# Changing a minibinder against a putative ribose-5-phosphate isomerase B

The target was a putative ribose-5-phosphate isomerase B from the Patescibacteria group.

Target sequence: MIFIASDHRGYNLKEKVKLWLTEWGQEYEDMGNNRLDPEDDYPDFAALVAKSVKGQESERVEEKVLGVVICGSGVGIDIAANRFTGIRCGLGFSAEQIKKAREDDDINCLALAADFLDEETAKNIIKTFLGTEFSSEEKKERRIEKLDQLD

Starting binder sequence: STRRERYLLDVLQMLPKRMLTKGQVPGGDPDPMRRFLARILRRLKGSPLLQRAVASVRSFAAAVKDVPDPEARAQFERVATGLEAEVARVLQ

All structures and binding outcomes here were predicted by computation, and none was measured.

## R4H and M33R

The first candidate combined R4H with M33R and was predicted to be strongly damaging. In the starting binder, R4 on helix 1 lay against target G55 and hydrogen-bonded to the backbone of target E57, while M33 on helix 2 only grazed target E29 and D30. The candidate had no reliable bound pose. Histidine may have lacked arginine's reach, but neither change was tested alone, and both were dropped.

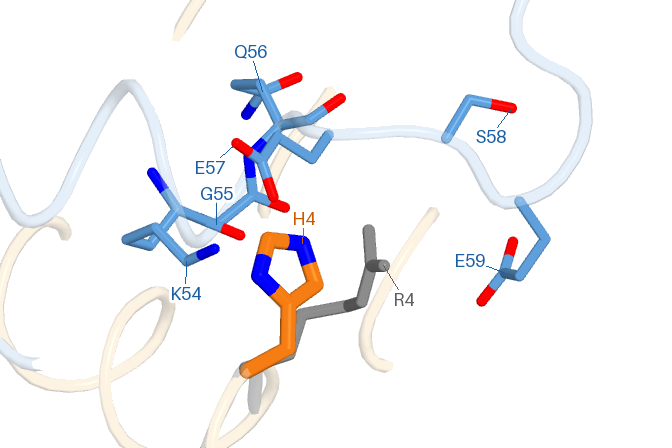
R4H overlaid on the parent's pose near target G55 and E57, with the old side chain gray, the new one orange and target residues blue. Each close-up shows one of several predicted models, with close polar atoms joined by dashes; only those that persist from model to model count as bonds in the text.

## F36L and R43N

Together, F36L and R43N on helix 2 were expected to hurt badly. The parent's F36 rested on target F3, E29, M31 and Q56, and its R43 hydrogen-bonded to that glutamine's side chain and backbone. The candidate could not be placed with confidence, perhaps because the smaller side chains no longer spanned this patch.

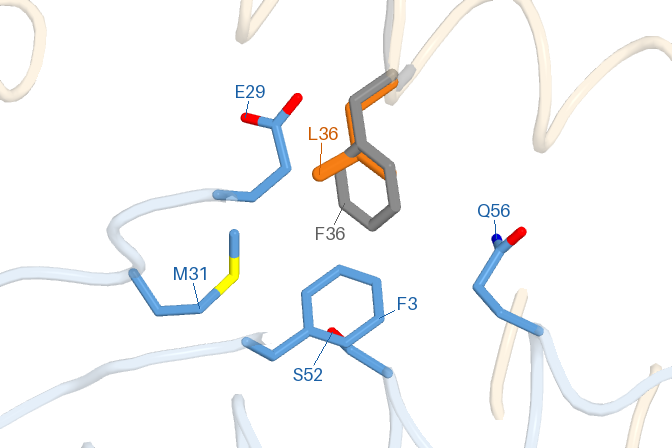
F36L overlaid on the parent's pose, with target F3, E29, M31 and Q56.

## R4Q and R18K

Pairing R4Q with R18K on helix 1 was predicted to be highly deleterious. Binder R18 had formed a salt bridge with target D44 and leaned on target F45. Lysine kept the charge but lacked the flat guanidinium group, and glutamine shortened binder position 4. Either could explain why no convincing complex emerged.

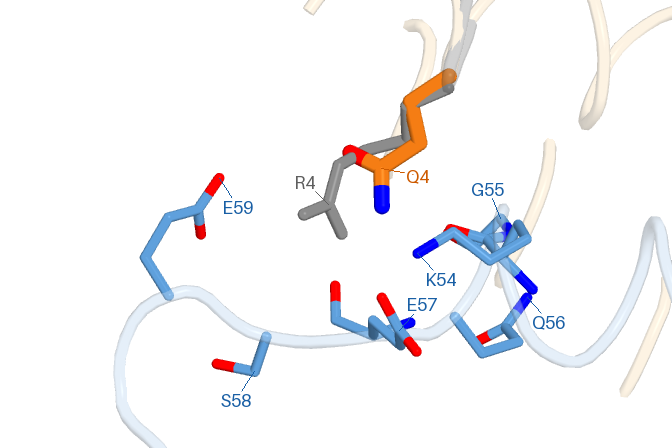
R4Q superimposed on the parent's pose, near target G55 and E57.

## R4E and D10A

R4E with D10A was predicted to be very harmful. On helix 1, binder D10 had made a salt bridge with target K51, which alanine cannot form, while R4E put a negative charge near target E57. Both were plausible costs, though the pose was too uncertain to tell. The starting design remained the parent.

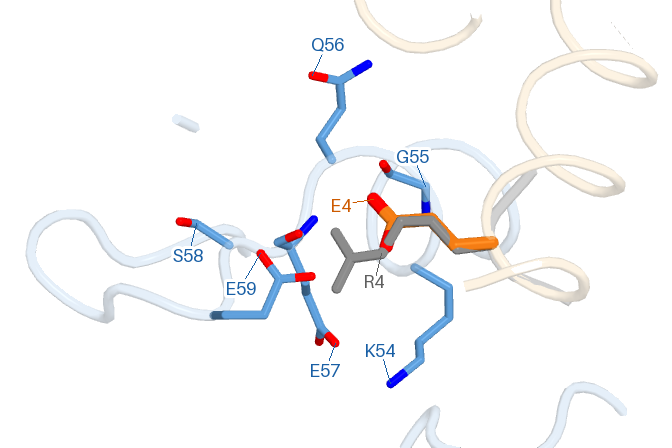
R4E overlaid on the parent's pose, near target G55, E57 and E59.

## L8R

L8R on helix 1 was predicted to be strongly advantageous. Leucine had simply rested against target G55. Arginine kept that contact and added a hydrogen bond to the glycine's backbone, suggesting that a long donor suited this spot. Although binder K22 lost its salt bridge with target D37, this candidate became the parent.

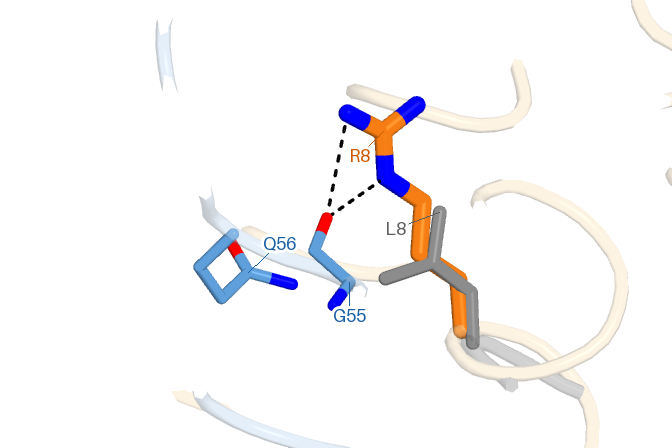
L8R beside target G55 and Q56.

## P16Q

P16Q was expected to help and was carried forward. Neither residue made steady contact with the target, and binder R3 stopped packing against target T85, so the contacts did not explain the gain. Removing a proline may have steadied helix 1.

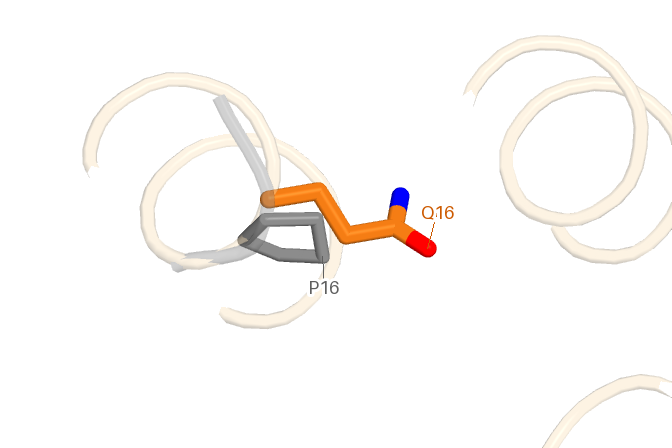
P16Q, with no target residue near enough to draw.

## R8L and M14Y

Combining the reversal R8L with M14Y was predicted to be severely damaging. Leucine could not supply the hydrogen bond to target G55, and a rigid tyrosine may have fitted poorly where M14, on helix 1, had nestled against target A47 and L48. No dependable pose was found, and the parent stayed.

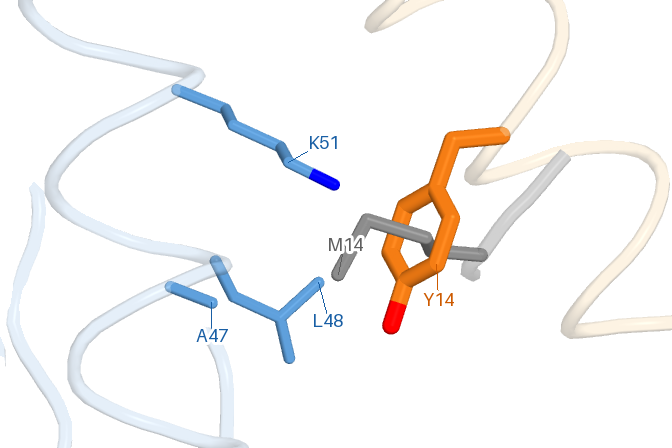
M14Y beside target A47, L48 and K51.

## D10A and M14Y

D10A alongside M14Y was expected to hurt greatly. This candidate kept binder R8 but gave up the acid that paired with target K51, and its placement was again uncertain. The shared tyrosine was a suspect, although it was never tested alone.

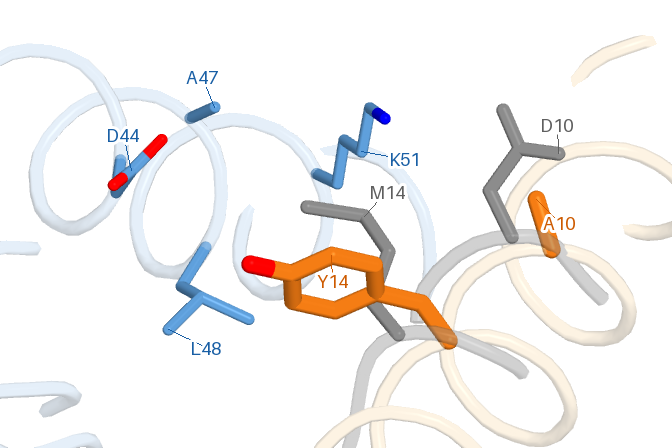
M14Y and D10A with target D44, A47, L48 and K51.

## P48D

The loop change P48D was predicted to be neutral and was not kept. Neither proline nor aspartate steadily touched the target. A backbone hydrogen bond between binder P26 and target N34 disappeared at no evident cost.

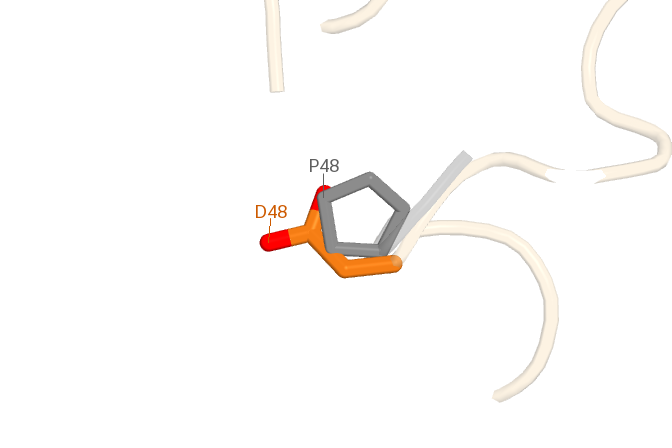
P48D, with no target residue within drawing range.

## R4A and Y7E

The candidate carrying R4A and Y7E was predicted to be harmful and was set aside. On helix 1, E7 kept tyrosine's packing against target K51 and K54 and added salt bridges to both, while binder M14 gained contact with target K51. However, A4 only brushed target K54 and G55, and binder G27 lost its backbone hydrogen bond with target D30. Exposed salt bridges compete with water, so they may have repaid too little for the loss of two large side chains.

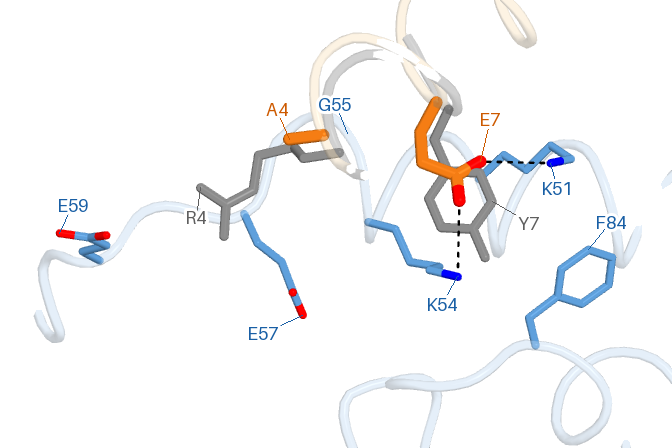
Y7E and R4A with target K51, K54, G55 and F84.

## R8L

On its own, R8L was predicted to be deleterious, so arginine stayed. Leucine still lay against target G55 but lost the hydrogen bond, and the backbone bonds from binder P26 and G27 to target N34 and D30 also vanished. The setback was smaller than with R8L and M14Y together, implying that tyrosine had added harm of its own.

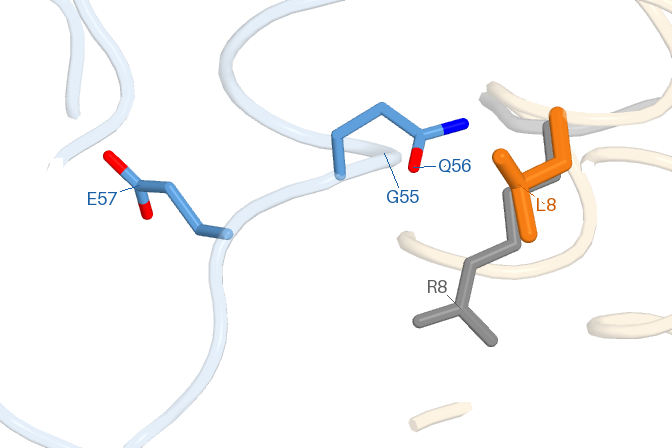
R8L beside target G55, Q56 and E57.

## I40V

I40V on helix 2 was predicted to be tolerated, but was not adopted. Both side chains merely skimmed target Q56, so trimming one carbon probably removed little useful packing.

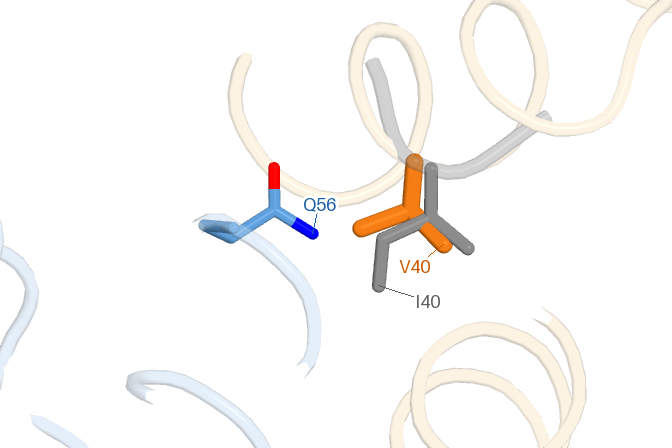
I40V next to target Q56.

## Q24I

In the loop after helix 1, Q24I was predicted to be harmless. Isoleucine sat against target N34 and R35 as glutamine had, suggesting that this contact did not need a polar side chain. The backbone hydrogen bonds from binder P26 and G27 to the target were lost, and the parent was retained.

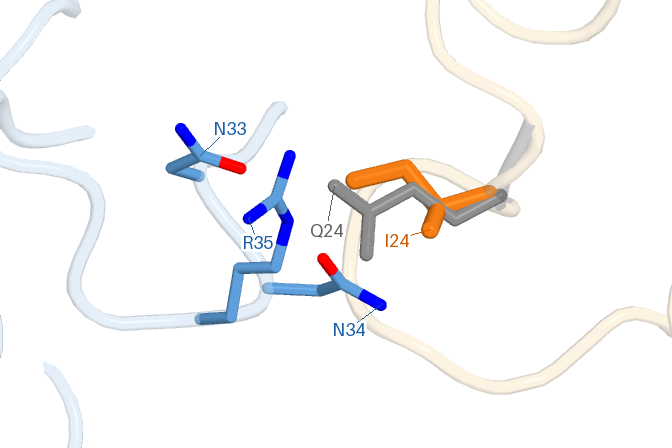
Q24I with target N33, N34 and R35.

## L15K

L15K on helix 1 was predicted to be highly damaging and was discarded. Leucine had packed against the hydrophobic target residues M31 and L48. With lysine there was no trustworthy pose, probably because burying a charge in that patch was costly.

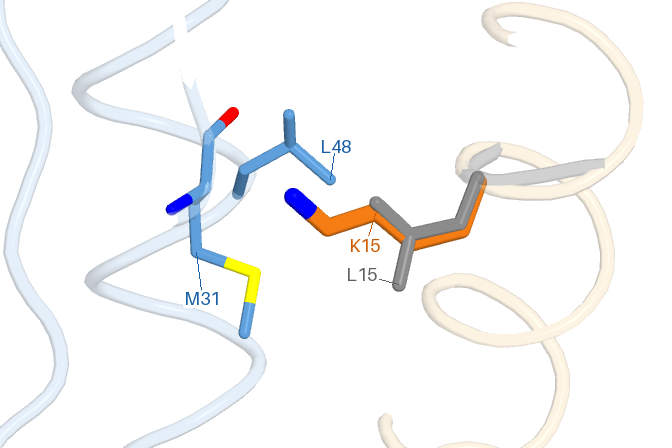
L15K laid onto the parent's pose, beside target M31 and L48.

## P32R and F76I

P32R with F76I was predicted to be beneficial, and both passed into the new parent. On helix 2, proline had hardly reached target E29, whereas arginine lay against target Y28 and hydrogen-bonded to its backbone. Binder G27 gained a hydrogen bond to target N34 as P26 lost its own, and binder R18 lost its salt bridge with target D44. Position 76 on helix 4 made no steady target contact before or after, but an indirect effect could not be excluded, so the credit belonged to the pair.

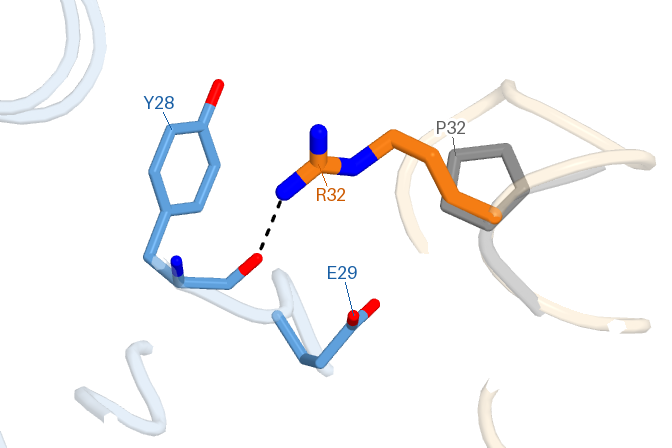
P32R beside target Y28 and E29.

## R39Q

R39Q on helix 2 was predicted to be neutral and was left out. Arginine and glutamine each made only glancing contact with target Q56, so the charge appeared to matter little here.

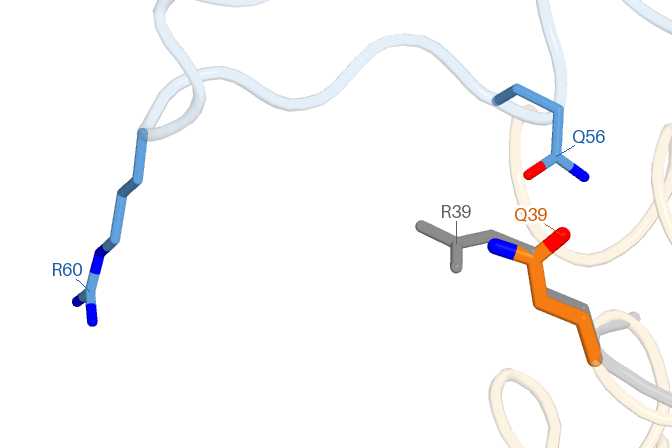
R39Q near target Q56 and R60.

## The design with L8R, P16Q, P32R and F76I

The best design carried these four changes, which together were predicted to be strongly advantageous over the start.

Final binder sequence: STRRERYRLDVLQMLQKRMLTKGQVPGGDPDRMRRFLARILRRLKGSPLLQRAVASVRSFAAAVKDVPDPEARAQIERVATGLEAEVARVLQ

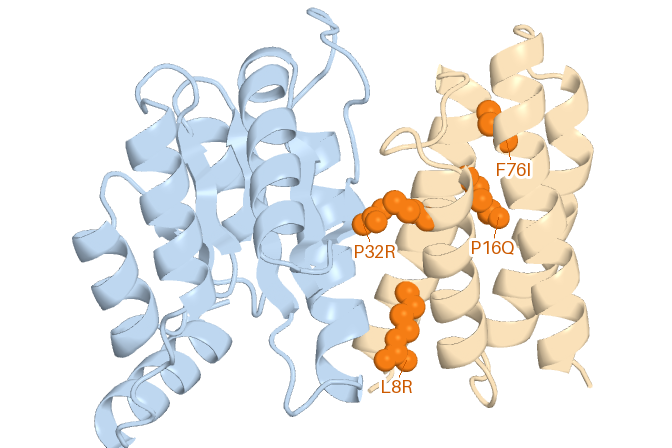
The final complex, with the target pale blue, the binder pale orange and side chains that differ from the start as orange spheres.

## What the predictions favored

Along binder helix 1, the predictions favored arginine at position 8 to bond with the backbone of target G55, and nonpolar M14 and L15 against the target patch of M31, A47 and L48. Binder Y7, V11 and the acidic D10 gathered around target K51. The following loop used its backbone to bond with target D30 and N34.

On helix 2, the favored design placed aromatic F36 against target F3, E29, M31 and Q56, with the long donors R32 and R43 reaching target Y28 and Q56, respectively. These three positions were only changed in pairs, so their individual importance was less certain.

The predictions argued against lysine at binder position 15, leucine at 8, proline at 16 and probably tyrosine at 14. Every paired change that removed binder R4 or D10 was also expected to hurt, even when new salt bridges formed. The substitutions tried at binder positions 24, 39, 40 and 48 were predicted to be tolerated but offered no gain.